# Side-chain replacements in a minibinder against a resolvase N-terminal domain

The target is the N-terminal domain of a resolvase from Bacillota.

Target sequence: MSVNLVPAVIAVKAGKDKAGQNAIVHQVAQITTKCCYYNVEIVEGFVSFGGLKDIKKEAIKIFEKKAYRYLMIYSPTQFTQNEKEYREFVEELEQFYNIHVKQLRP

Starting binder sequence: MSIADELYALMRKNKVPDGDKKYRQLVEALKNRDHSRALQVLDSIQSIVVNSKKISKRDKSDILRVVFKQIKAVVEASQ

Predicted structure:
């Protein structure tokens, strides 16, 4: 029997920054658990050492190889402290790529 | 070839400190289905790799992608 899962990509932040950051293991485990519960298929994952520019570049690169619907992150504060910058990032991905950014934590 | 063996090959190639020990710990945890311990070992491996001054950003990314795969597999098995 074929199951149509929503395809997703996970982006996790490298490092031990106290600004809302958790270990890569925790981030991956929490996101994977949520995806399993909600029938979301993780088709790719990557680790970022940078900010929103880095995850945007990698997310688009992956999308050009294989379309997906969700970009899953642990928390926006891992990548930016600027709410306007984050909203613009989310809107750009949604408007131009039909990618919906989902976050586990504020 | 298992995900753990793939990870070990990359750790050896990049001379990751304590790589042999971490690999043995990971395999034993996986064999015993000790998911918490497996994640603990994977956390230790990622910390060593992220903080290394001797591993290029590209090689770190390659290793961490395999660490990601193993974490995902452990979490899925625990559900």
């Amino acid at each position: 029997m074929s199951v149509n899962l929503v395809p997703a990509v996970i982006a996790v932040k490298a490092g031990k920054d106290k600004a809302g950051q958790n270990a890569i293991v925790h981030q991956v485990a929490q996101i994977t658990t949520k995806c399993c519960y909600y029938n979301v298929e993780i088709v790719e994952g990557f680790v970022s050492f940078g900010g929103l520019k880095d995850i945007k570049k990698e997310a688009i690169k992956i999308f050009e190889k294989k379309a997906y619907r969700y970009l899953m992150i642990y928390s926006p504060t891992q990548f930016t402290q600027n709410e306007k910058e984050y909203r613009e990032f989310v809107e750009e991905l949604e408007q131009f790529y039909n990618i919906h950014v989902k976050q586990l934590r504020p | 070839m298992s995900i753990a063996d793939e990870l070990y090959a990359l750790m050896r190639k990049n001379k990751v400190p304590d790589g042999d020990k971490k690999y043995r710990q990971l395999v034993e945890a996986l064999k015993n289905r000790d998911h918490s311990r497996a994640l603990q070992v994977l956390d230790s491996i990622q910390s060593i790799v992220v903080n290394s001054k001797k591993i290029s950003k590209r090689d770190k990314s390659d290793i961490l992608r395999v660490v990601f795969k193993q974490i995902k597999a452990v979490v899925e098995a625990s559900q």

All structures and outcomes here are predicted by computation, not measured.

## Round 1: Q46→A

Binder Q46, on helix 3, rests against target I24. What happens when it shrinks to alanine?

The variant ranks far higher than the starting design and becomes the parent. A46 only grazes I24, so added contact does not explain the gain. Glutamine may be too long or too polar to sit comfortably beside this hydrophobic residue.

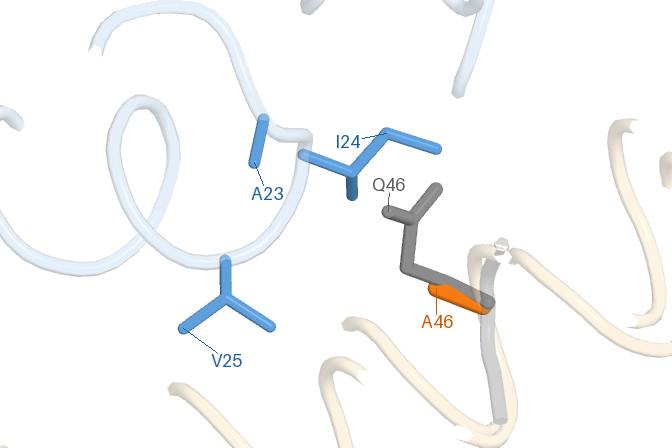
Binder Q46→A near target A23, I24 and V25, with the old side chain gray, the new one orange and target residues blue. Only one of the repeated predictions is pictured each time, with dashes for its possible hydrogen bonds; some don't hold up in repeat predictions, and the text doesn't count them.

## Round 2: L64→Y/F68→L/V75→F

Along binder helix 4, L64 meets target V47 and F49, F68 covers target I10, V28, I42 and G45, and V75 touches target A29 and T32. How does redistributing their bulk fare?

It comes out far behind in the prediction, with no reliable placement of the binder. The new rings may crowd the interface, or leucine may leave a gap, but these effects cannot be separated.

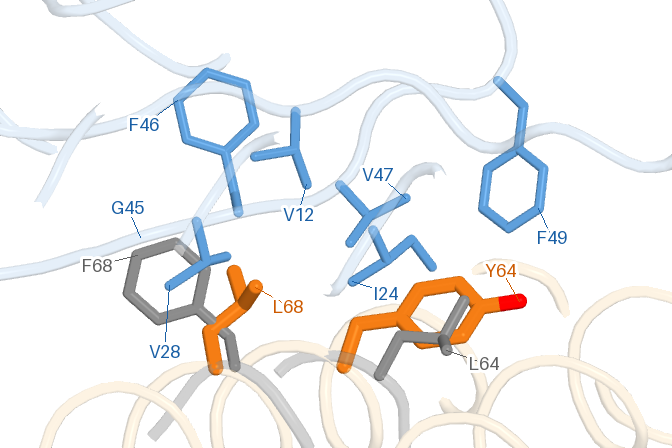
Binder L64→Y and F68→L with target residues including V28, V47 and F49.

## Round 3: I71→F

Binder I71, on helix 4, lies against target V25 and V28. What does phenylalanine do here?

The replacement is predicted to be strongly deleterious, and the modelled complex becomes uncertain. A rigid ring is probably too large for the space beside these valines.

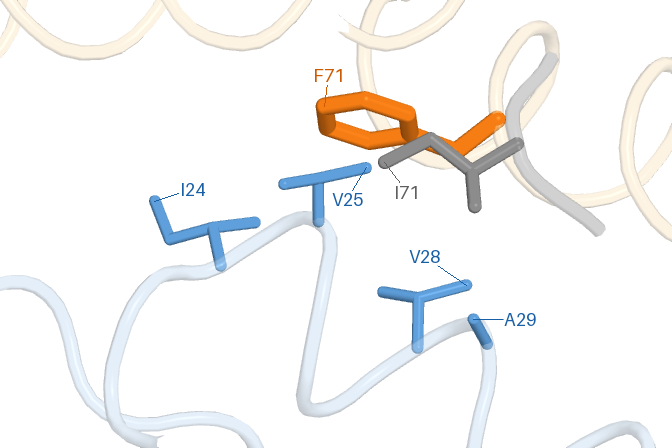
Binder I71→F with target I24, V25, V28 and A29.

## Round 4: K60→L

Binder K60, on helix 4, leans on target F49. How does leucine compare?

It scores below the parent. L60 still reaches F49, but binder L64 loses its contact with that ring. Lysine's flexible, unbranched chain may share the ring with its neighbour more easily.

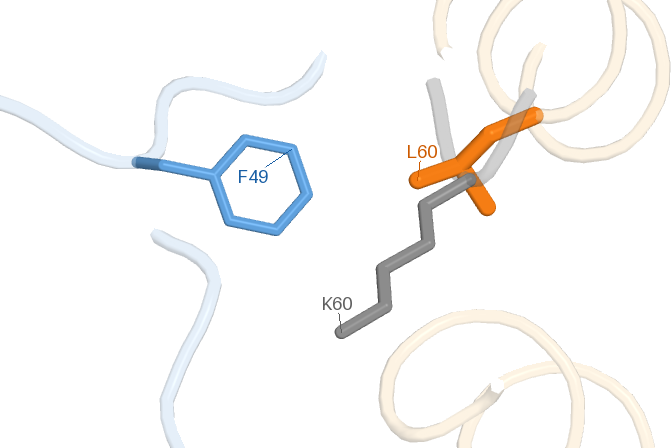
Binder K60→L beside target F49.

## Round 5: F68→Y

Binder F68 sits against target I10, V28, I42 and G45. What follows from adding a hydroxyl to its ring?

The calculation strongly favors tyrosine, which joins A46 in the parent. Y68 keeps target V28 and G45 but no longer presses on I10 or I42. Its polar tip may settle the ring differently, though the contacts alone do not account for the gain.

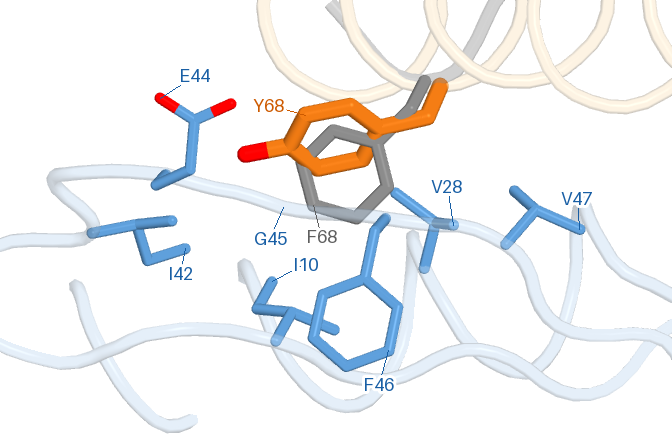
Binder F68→Y with target residues including I10, V28, I42 and G45.

## Round 6: E76→D

Binder E76, late in helix 4, brushes target T32 and C36. What if the same charge sits on a shorter side chain?

The design ranks far lower. D76 still skims T32 but no longer reaches C36, a small loss for so large an effect. Aspartate's poorer tendency to form helices may contribute.

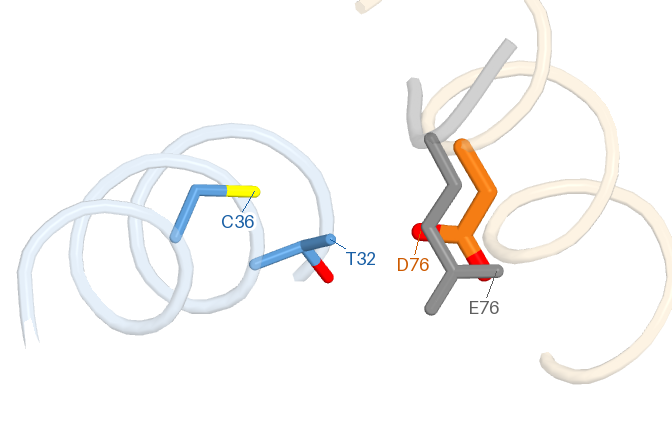
Binder E76→D near target T32 and C36.

## Round 7: K57→R/K60→G/V75→A

On binder helix 4, K57 lightly touches target F49, K60 rests on that ring, and V75 meets target A29 and T32. What comes of introducing arginine, glycine and alanine together?

The combination is heavily disfavored by the calculation, which finds no dependable binding arrangement. Glycine and alanine remove packing surface, and glycine can loosen a helix, but no single replacement can be blamed.

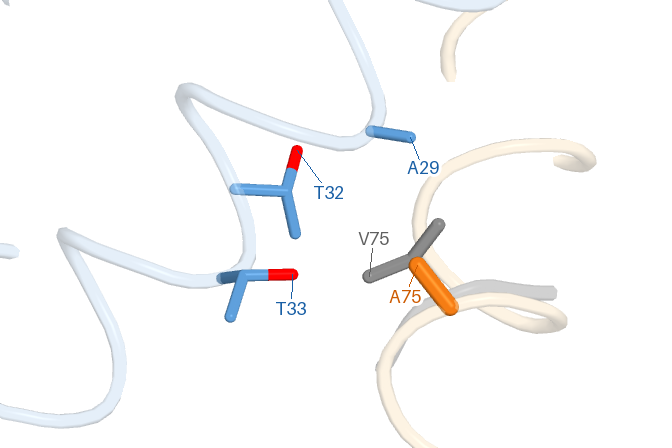
Binder V75→A with target A29, T32 and T33.

## Round 8: A46→L/Y68→M/I71→V

Binder A46 grazes target I24, Y68 contacts target V28 and G45, and I71 contacts target V25 and V28. How does a different set of hydrophobic shapes perform?

It scores far below the parent. Binder L46 now presses on target I24, M68 adds target I10 and F46, and V71 trades target V25 for A29. Renewed bulk at binder position 46, or the lost V25 contact, could outweigh the additions.

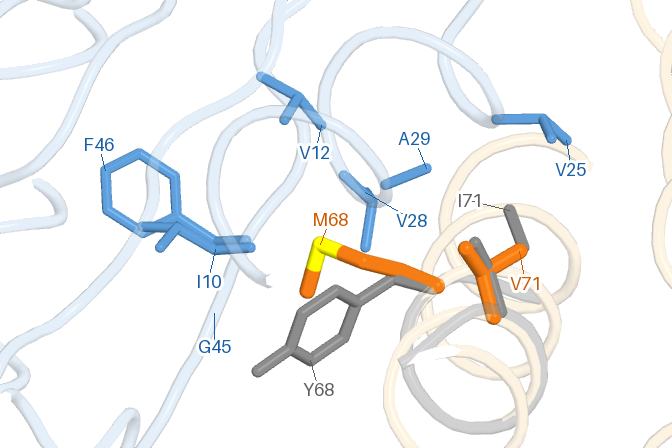
Binder Y68→M and I71→V with target residues including I10, V25, V28, A29 and F46.

## Round 9: K57→R/R58→K/Y68→I

On binder helix 4, K57 just reaches target F49, R58 has no lasting target contact, and Y68 lies on target V28 and G45. What happens when the basic residues swap and the ring becomes isoleucine?

This design comes out ahead in the prediction, and all three replacements pass into the parent. Binder R57 settles against target F49, K58 stays uninvolved, and I68 keeps target V28 and G45 while adding F46 and V47. Fuller coverage of this target strand and loop plausibly helps, although no replacement is tested alone.

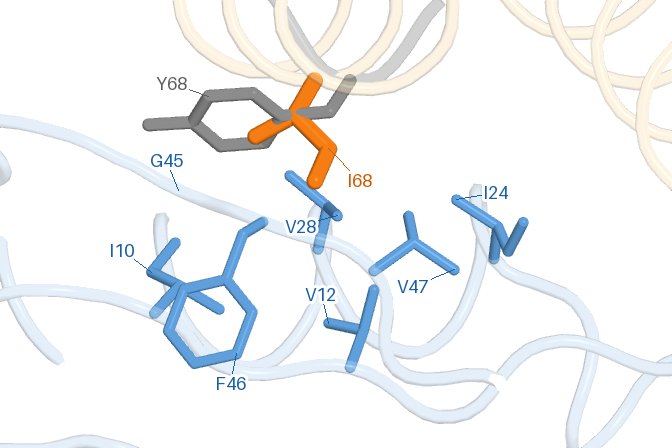
Binder Y68→I with target residues including V28, G45, F46 and V47.

## Round 10: A46→S

In the current parent, binder A46 sits snugly against target I24. Does serine change anything?

The replacement is predicted to be neutral, so the parent keeps alanine. S46 holds the same contact, suggesting that small size matters more here than strict hydrophobicity.

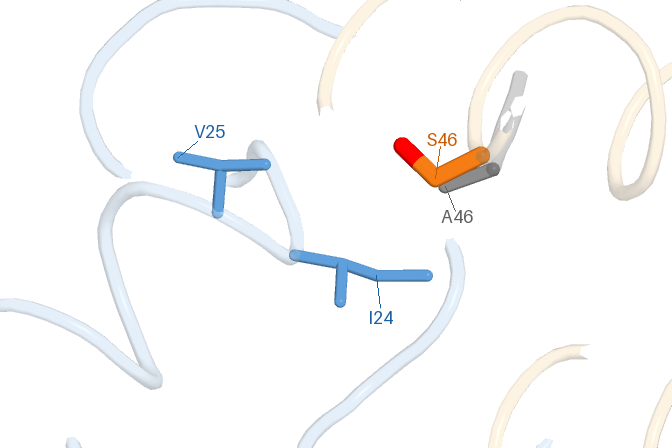
Binder A46→S beside target I24 and V25.

## Round 11: L64→V

Binder L64 spans target I24, V47 and F49. How does the shorter valine do?

It ranks about level with the parent, and leucine stays. V64 gives up F49 but retains I24 and V47, which may be enough when binder R57 and K60 also cover the ring.

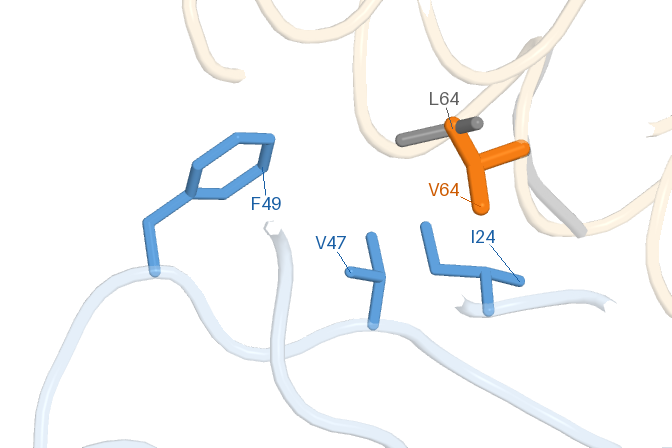
Binder L64→V with target I24, V47 and F49.

## Round 12: N51→D/L64→Y/R65→A

Binder N51, on helix 3, brushes target K16. On helix 4, L64 touches target I24, V47 and F49, while R65 rests on target F46 and forms salt bridges with target E44 and E58. What results from replacing all three?

The variant ranks far lower. Binder D51 gains a salt bridge to target K18, but A65 loses arginine's contacts and merely skims target G45. Binder Y64 loses target I24, and K60 loses target F49. The new charge pair probably cannot repay these losses, whose separate costs are unknown.

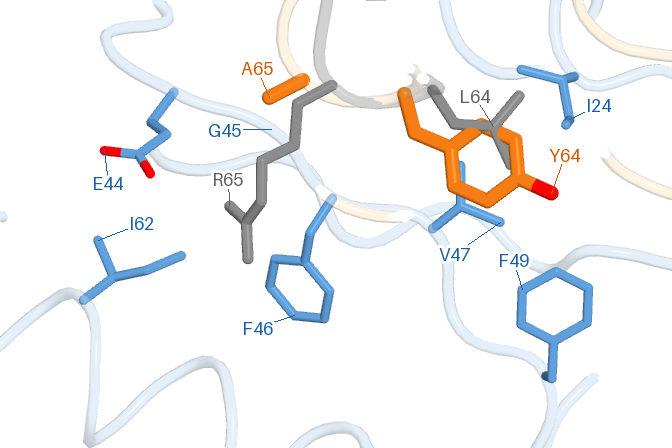
Binder L64→Y and R65→A with target residues including I24, E44, F46, V47 and F49.

## Round 13: L42→K/D43→E/K72→L

On binder helix 3, L42 grazes target V25 and D43 lies against it, while K72 on helix 4 touches target I42. How do lysine, glutamate and leucine fare in their places?

Together they are strongly disfavored by the calculation. Binder E43 hydrogen-bonds to the backbone of target I24 and V25, L72 adds target I10 and V28, and R57 pairs with target D54. However, binder K42 makes no steady contact, R65 comes off target F46, and I68 comes off target V28. The new interactions may displace more valuable central packing.

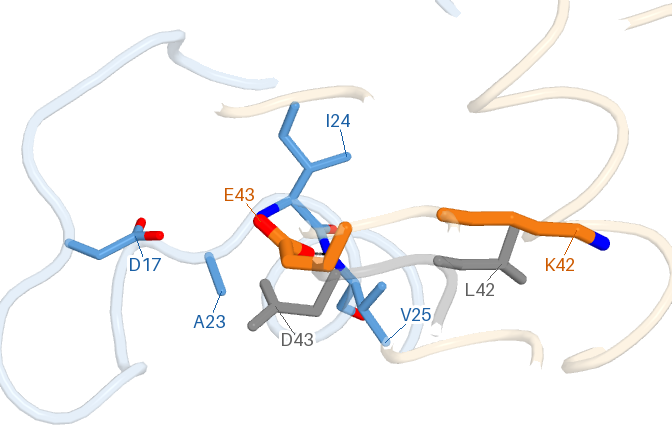
Binder L42→K and D43→E with target D17, A23, I24 and V25.

## Round 14: V50→H/K72→E/E76→M

Binder V50, on helix 3, meets target A14, K72 meets target I42, and E76 lightly touches target T32 and C36. What is the effect of changing size and charge across these sites?

The design falls far behind in the prediction. Binder H50 adds target G15 and F49, while L64 loses F49; E72 and M76 keep their predecessors' contacts. Histidine may compete for the ring, or the reversed charge at binder position 72 may be unwelcome.

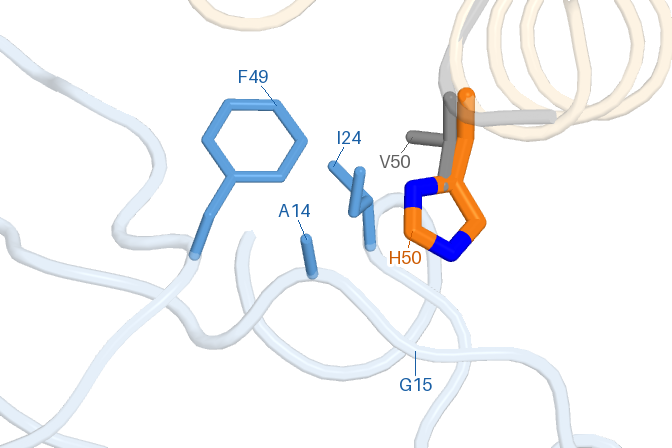
Binder V50→H with target A14, G15, I24 and F49.

## Round 15: I71→W

Binder I71 still rests on target V25 and V28. What does tryptophan do in this parent?

It is predicted to be severely deleterious, and the binder cannot be placed with confidence. Phenylalanine behaves the same way, which strengthens the inference that this site lacks room for an aromatic ring.

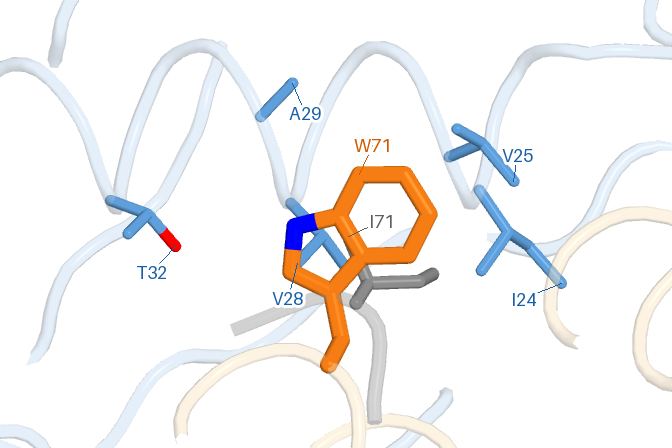
Binder I71→W with target I24, V25, V28, A29 and T32.

## Round 16: Q40→D

Binder Q40, on helix 3, makes no persistent contact with the target. Does a negative charge here matter?

The variant scores about the same as the parent and is not carried forward. D40 also stays clear of the target, which likely explains the indifference.

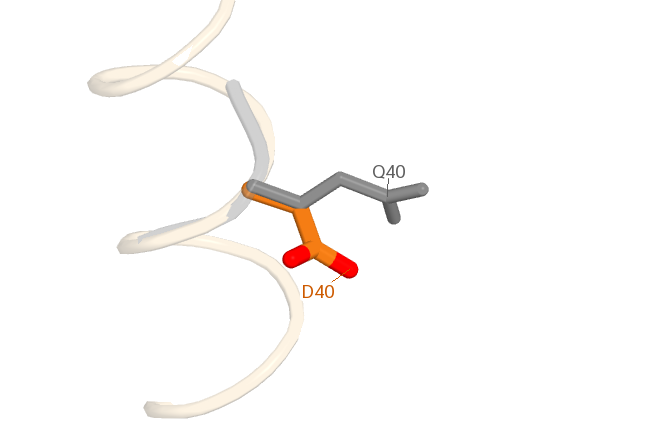
Binder Q40→D, with no target residue near enough to draw.

## The resulting design: Q46→A/K57→R/R58→K/F68→I

The best design overall comes from round 9. It ranks far higher than the starting binder, and its interface is predicted with confidence.

Final sequence: MSIADELYALMRKNKVPDGDKKYRQLVEALKNRDHSRALQVLDSIASIVVNSKKISRKDKSDILRVVIKQIKAVVEASQ

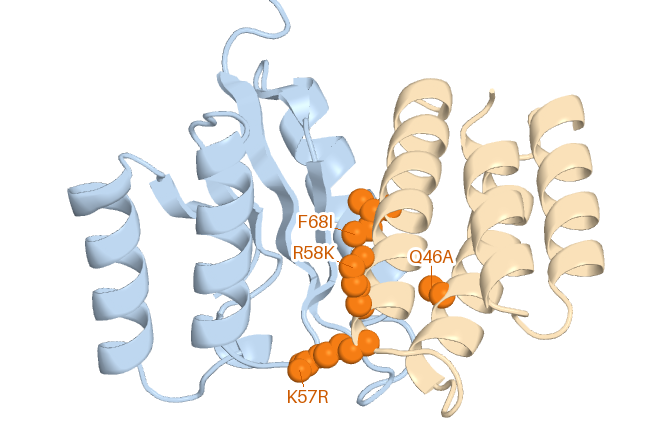
The whole final complex, with the target pale blue, the binder pale orange and side chains that differ from the start as orange spheres.

## What this target wants from a binder

The predictions favor a stripe of medium-sized aliphatic side chains on binder helix 4. L64 covers target I24, V47 and F49; I68 covers target V28 and the G45–V47 strand; I71 covers target V25 and V28; and V75 covers target A29 and T32. Binder position 64 also accepts valine. At position 68, tyrosine ranks far above phenylalanine, while the support for isoleucine comes only from a combined replacement.

Long, charged binder side chains border this stripe in the favored model. R57 and K60 lie on target F49, R65 pairs with target E44 and E58, and K72 rests on target I42. On binder helix 3, L39 and D43 meet target V25, V50 meets target A14, and position 46 does best with a small residue, alanine or serine, facing target I24.

The clearest things to avoid in the binder are aromatic rings at 71, aspartate at 76 and, less severely, leucine at 60. Combinations that remove R65 or resize V75 are also strongly disfavored. Extra contacts alone do not promise stronger predicted binding, especially when existing packing is lost along the way.